Student: The target is bS6, a protein of the bacterial small ribosomal subunit. Its sequence is: MNNYEVVFIVRPDADENIIKGTIQKVSETVGNLKGQIIKTEEWGKRRLAYAIKKHSEGNYIMVNMSSTPETCKEVERVLRLSEDVIRYQAVRKVEEKTTRKTKKKTTSAHKETNDERKPE

The starting design is a 70-residue minibinder: SEIEEFAMEFFKLIFSGSSREELREFVKKFAERFSEEEVRRMLREGKLPSPIRMGLLIFLIFLEDFREEQ

This is the structural model for those sequences.
Amino acid sequence: MNNYEVVFIVRPDADENIIKGTIQKVSETVGNLKGQIIKTEEWGKRRLAYAIKKHSEGNYIMVNMSSTPETCKEVERVLRLSEDVIRYQAVRKVEEKTTRKTKKKTTSAHKETNDERKPE
Amino acid sequence: SEIEEFAMEFFKLIFSGSSREELREFVKKFAERFSEEEVRRMLREGKLPSPIRMGLLIFLIFLEDFREEQ
Repeated sequence: MNNYEVVFIVRPDADENIIKGTIQKVSETVGNLKGQIIKTEEWGKRRLAYAIKKHSEGNYIMVNMSSTPETCKEVERVLRLSEDVIRYQAVRKVEEKTTRKTKKKTTSAHKETNDERKPE
Repeated sequence: SEIEEFAMEFFKLIFSGSSREELREFVKKFAERFSEEEVRRMLREGKLPSPIRMGLLIFLIFLEDFREEQ
């Protein structure tokens, strides 16, 4: 279980039903895949630094969740397929106090190994 | 650090209702000064205050649009 922060922006002309429906779909995706929503914040309609699909504003939502990487990927797919979401971004927050169960150290030999040279 | 100061300022601009032109100019300056990898590293490595994390995340959203203009 990792900590993820997800921000997404819903088109400015979406009403509350559309905004709440989008948030609910994210929450259901997370719950169905055994993750947990830690916090949901609606920041309201705010200006965009760039026009997106000709919109100059959007409804900003932030979701903080605990989930597997696969669950976060599925959330991103849900947001990508939504016609109401004009942008999204998800970032994993790595906590320093987390035990070191992650095996990110691909042994250096793994890369310099002779995958291309054939092992004996 | 300077990147944290940029992130905090961007957060303030967004929440204070700054004009789109001000926000876009800030994204451009931010992107010209720091790389996407530096921003992502900041988000991964430490416990940053929430406003700074939000500034960085929202910057990443608009970095995509800045890059698409390239």

Where does it sit?

Tutor: On a sheet bearing the target's V7, W43, Y60 and V91, edged by charged E5 and R87 and a loop containing A49 and Y50. The binder's fourth helix lies across this sheet. All structures and binding effects here are computed, not measured.

Student: What does swapping R to Y at position 53 of the binder do?

Tutor: It is predicted to be harmful. In helix 4, R53 forms a salt bridge with target E5, though it lies near positive K93. Tyrosine keeps only the K93 contact, which suggests the bridge is worth more than relief from that repulsion. The starting design stays the running best.

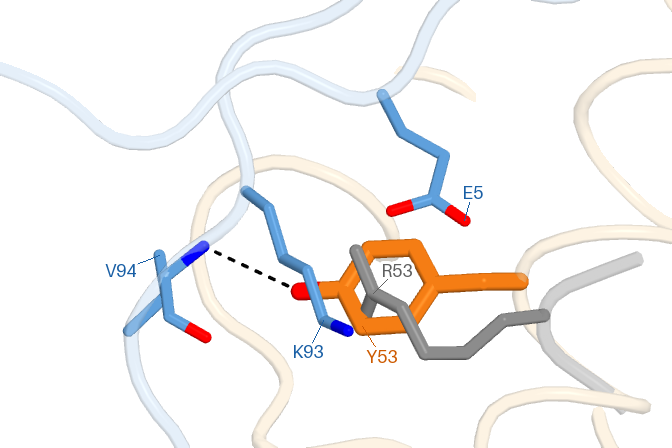
R to Y at position 53 near target E5 and K93, with the old side chain gray, the new one orange and target residues blue. The close-ups each come from a single predicted structure, whose polar contacts are dashed; the text follows the consensus of the predictions, so the two can differ.

Student: And L to Q at position 23?

Tutor: This swap is predicted to be helpful and enters the running best. The leucine in helix 2 rests against target R47 and A49. Glutamine still touches A49 and hydrogen-bonds to the R47 backbone, so a slim polar side chain may suit this edge. Binder I61 also gains a backbone hydrogen bond to target R87.

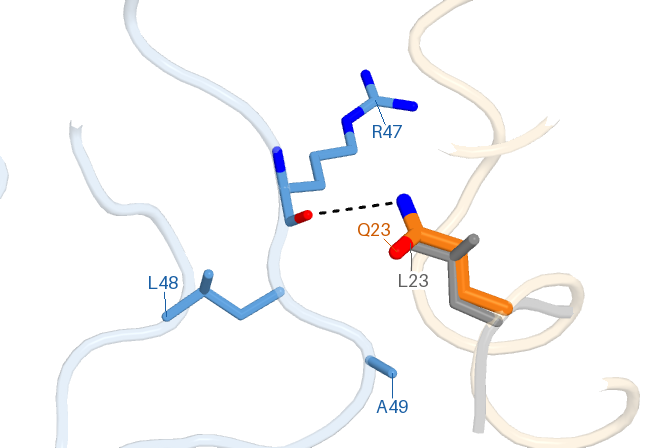
L to Q at position 23, beside target R47, L48 and A49.

Student: What about R to K at position 20 together with L to K at position 43?

Tutor: The pair is predicted to be very harmful and is dropped. Binder R20 touches target S56, whereas lysine only grazes R47 through A49. At binder position 43, lysine keeps leucine's contact with target V91 but brings a charge beside that nonpolar residue. Either swap could be responsible.

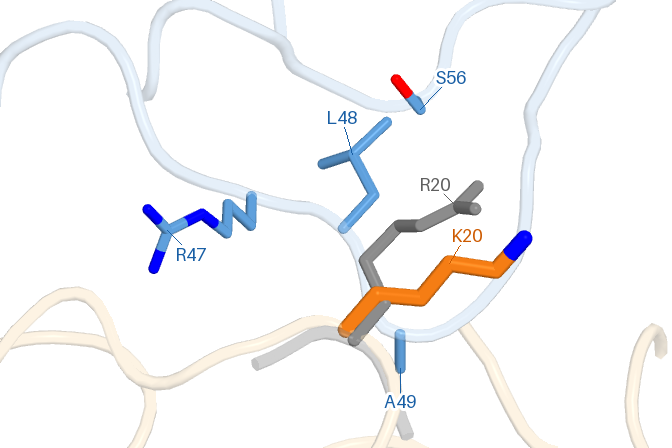
R to K at position 20, with target R47, L48, A49 and S56.

Student: How does a variant with E to H at position 45 and I to E at position 61 fare?

Tutor: Those swaps are predicted to be severely harmful, so neither stays. Position 45 has no lasting target contact either way. Binder I61 lies against target V7, R87 and Q89, but the variant adopts a different pose, with glutamate just brushing V91 and R92. A charge on that partly hydrophobic patch is the likelier cause, though it is not tested alone.

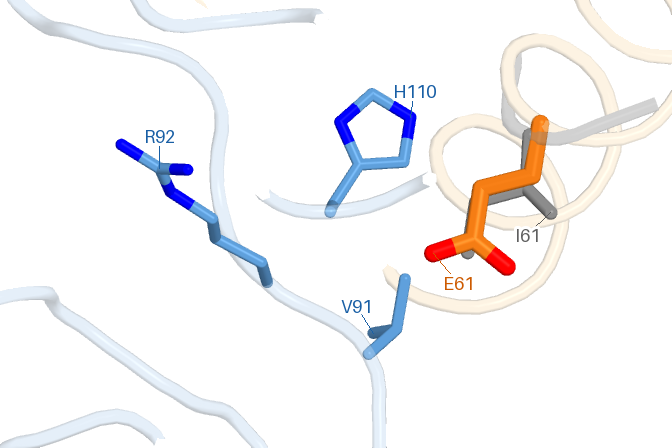
I to E at position 61, with the old binder laid onto the new pose near target V91 and R92.

Student: What of S to N at position 18 with R to H at position 20?

Tutor: They are predicted to be harmless, with no real gain, and the running best stands. Either residue at 18 only skims target R47, while histidine at 20 trades contact with target S56 for A49.

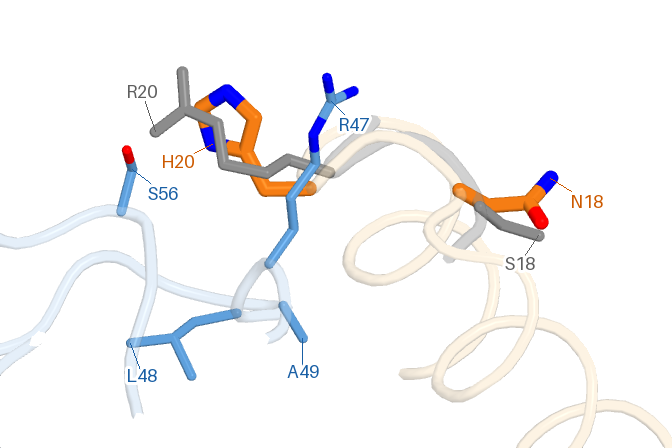
S to N at position 18 and R to H at position 20, near target R47, A49 and S56.

Student: And Q to Y at position 23?

Tutor: That is predicted to be very harmful, so glutamine stays. Tyrosine touches target R47, L48 and A49 but lacks the hydrogen bond to the R47 backbone. Binder R20 also loses target S56, and binder I61 its bond to target R87. The bulky ring may disturb how the binder seats.

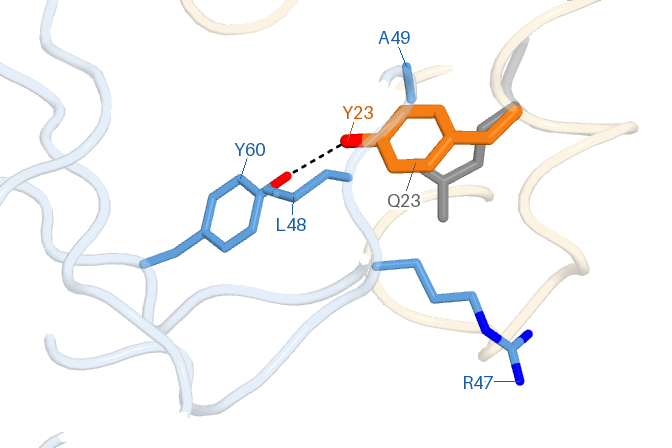
Q to Y at position 23, with target R47, L48, A49 and Y60.

Student: What does K to L at position 47 do?

Tutor: It is predicted to be neutral and is not kept. This binder loop lysine has no stable partner, and although leucine reaches target E96, a nonpolar touch on an acidic residue probably offers little.

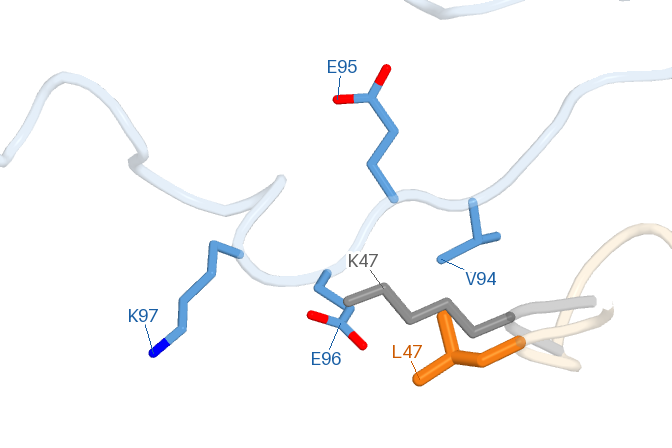
K to L at position 47, near target V94 through K97.

Student: How about F to Y at position 66?

Tutor: Tyrosine is predicted to be helpful here and joins the running best. Both rings lie against target Y50 from the end of helix 4. The hydroxyl adds polarity, but the contacts do not explain the gain.

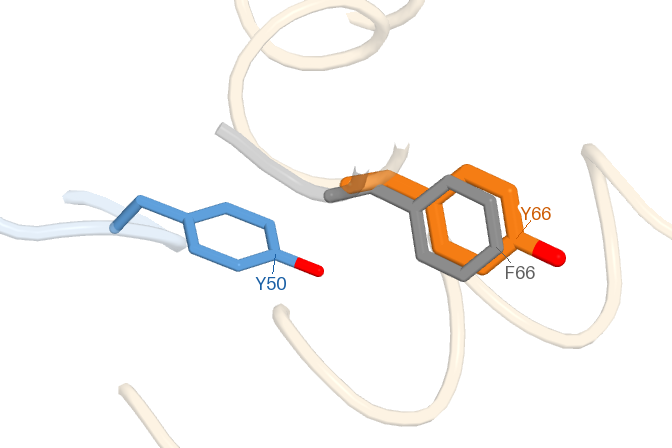
F to Y at position 66, beside target Y50.

Student: And E to A at position 22?

Tutor: The swap is predicted to be harmless, but no improvement, so it is left out. Neither side chain at this helix 2 position steadily touches the target.

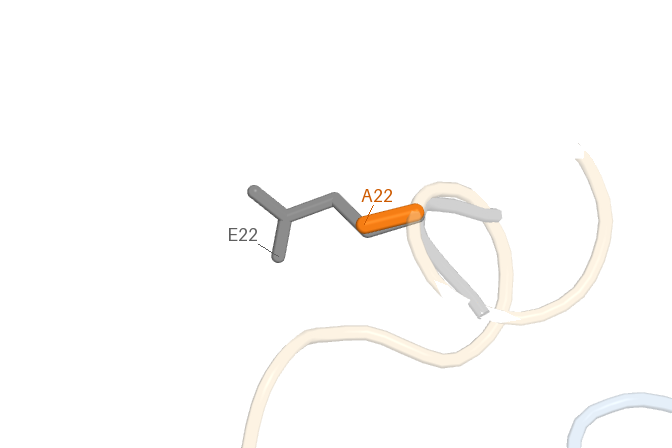
E to A at position 22, with no target residue close enough to draw.

Student: What happens with S to K at position 50 and F to M at position 62?

Tutor: Together they are predicted to be helpful, giving a new running best. Binder S50 has no steady contact, whereas lysine forms a salt bridge with target E41, despite nearby K39. Methionine keeps phenylalanine's contacts with target L48, A49, Y50 and I52 using a more flexible hydrophobic chain. Elsewhere, binder S18 and R40 gain hydrogen bonds to target R47 and Q89, while binder F15 and Q23 lose theirs. The new bridge is a plausible contributor, but neither swap can be credited alone.

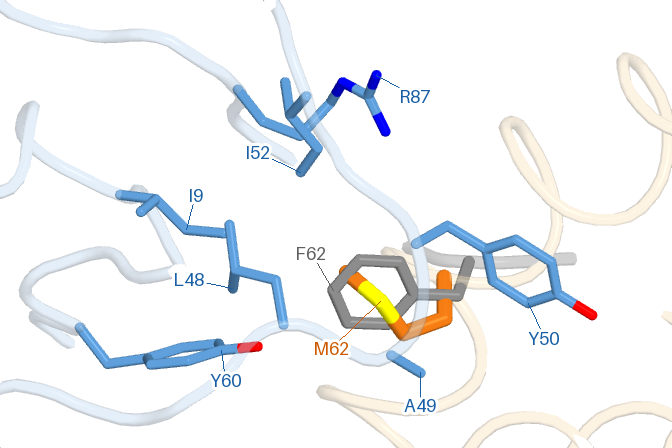
F to M at position 62, among target L48, A49, Y50 and I52.

Student: What about F to Y at position 15?

Tutor: It is predicted to be strongly harmful, and phenylalanine remains. From helix 1, F15 nestles against target W43 and R46. Tyrosine loses W43 and scarcely reaches R46, perhaps because this spot cannot accommodate a hydroxyl.

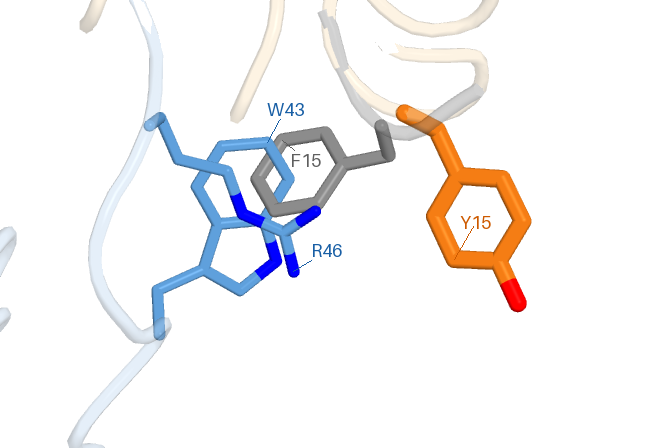
F to Y at position 15, with target W43 and R46.

Student: And V to D at position 27 with E to W at position 69?

Tutor: This combination is predicted to be very harmful and is discarded. Both positions still touch target Y50, and aspartate even hydrogen-bonds to it. However, target R87 loses its bonds to binder I61 and E64, and target L48 loses binder M62. Burying a charge or adding a large ring might shift helix 4, but the two effects cannot be separated.

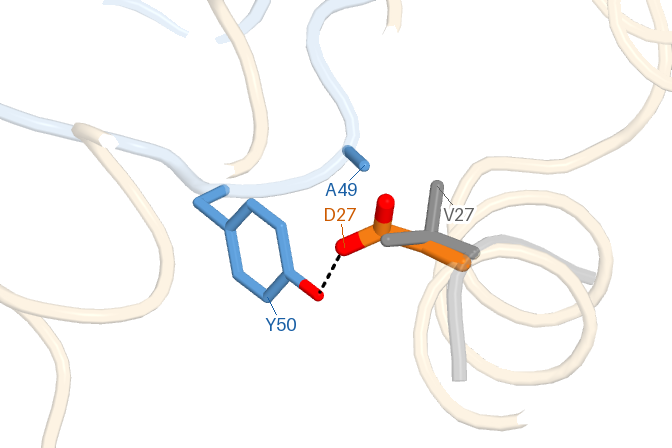
V to D at position 27, beside target A49 and Y50.

Student: How does R to Q at position 20 fare?

Tutor: It is predicted to be harmless, leaving the running best unchanged. Binder R20 now touches target R47 and S56 and hydrogen-bonds to the L48 backbone. Glutamine keeps that bond and leans on A49 instead, so the charge seems dispensable.

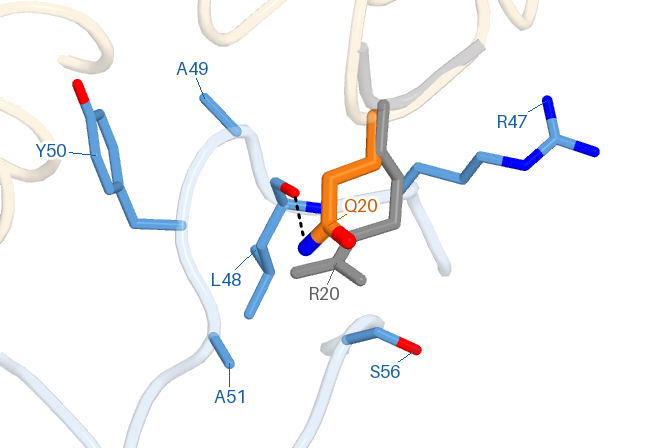
R to Q at position 20, near target R47, L48, A49 and S56.

Student: What of R to H at position 44?

Tutor: Histidine is predicted to be neutral and is not adopted. Both residues in helix 3 touch target V94 and share a backbone-to-backbone hydrogen bond with it, which needs no particular side chain. An added contact with target K93 brings no evident benefit.

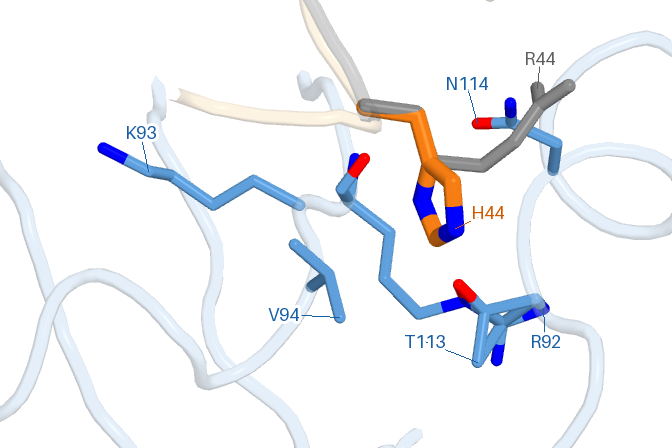
R to H at position 44, with the old binder laid onto the new pose near target K93 and V94.

Student: And L to I at position 57?

Tutor: That is predicted to be harmful, so leucine stays. Binder L57 sits on target V7 and V91. Isoleucine also reaches E5 and Q89, but binder I61 loses its hydrogen bond to target R87. Branching nearer the backbone may nudge helix 4 out of place.

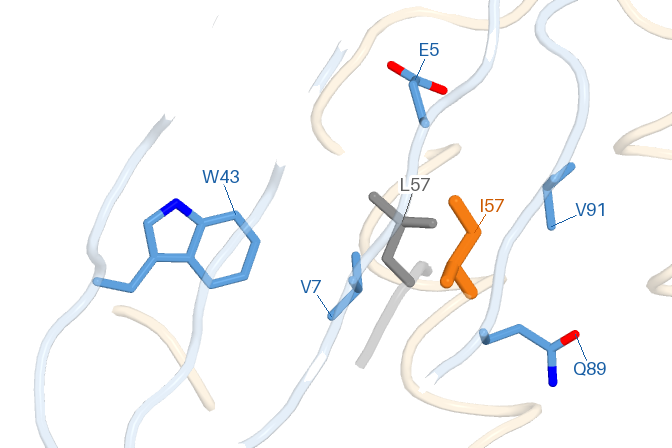
L to I at position 57, with target E5, V7, Q89 and V91.

Student: What does K to R at position 47 do?

Tutor: It is predicted to be harmless, with no advantage, and is not carried forward. Binder K47 now touches target E96, and arginine hydrogen-bonds to that residue's backbone instead. With leucine also neutral, this position appears tolerant.

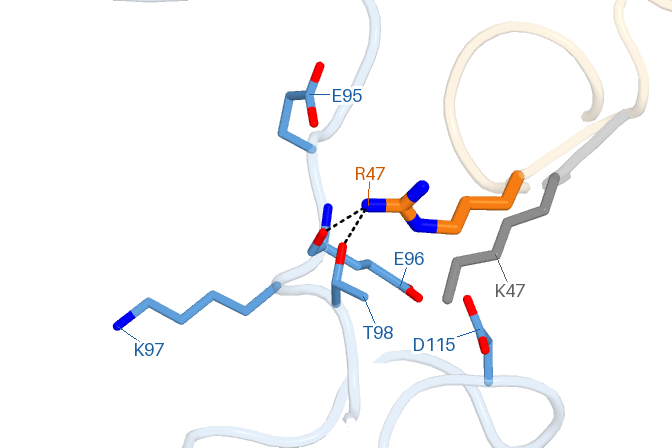
K to R at position 47, near target E95, E96 and K97.

Student: Which design is best overall?

Tutor: The one with L to Q at position 23, S to K at position 50, F to M at position 62 and F to Y at position 66. It is predicted to be far better than the start, with a confidently modelled interface: SEIEEFAMEFFKLIFSGSSREEQREFVKKFAERFSEEEVRRMLREGKLPKPIRMGLLIFLIMLEDYREEQ

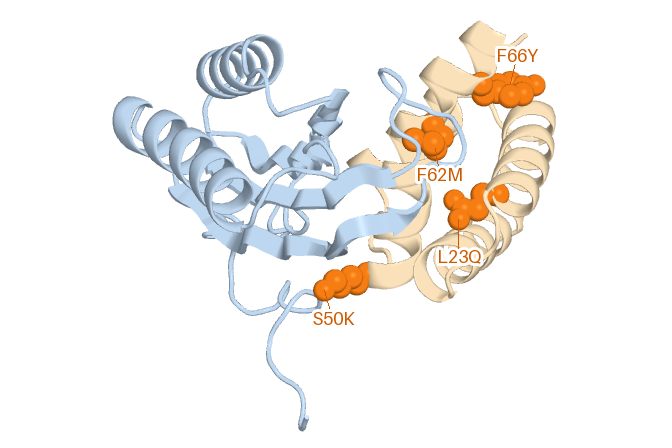
The final complex, with the target pale blue, the binder pale orange and side chains that differ from the start as orange spheres.

Student: So what does this target want from a binder?

Tutor: The predictions favor a hydrophobic center: binder F15, M54 and I58 against target W43, binder L57 and I61 over target V7, and binder M62 against the loop around target Y50. Around that center, they favor glutamine at binder position 23, tyrosine at 66, and complementary charges, with binder K50 and R53 facing target E41 and E5, and binder E64 and D65 facing target R87. Binder positions 22, 44 and 47 tolerate the swaps tried.

They disfavor tyrosine at binder positions 15, 23 and 53, and isoleucine at 57. Charges replacing the nonpolar residues at 27, 43 and 61 also look risky, though that evidence comes only from paired swaps.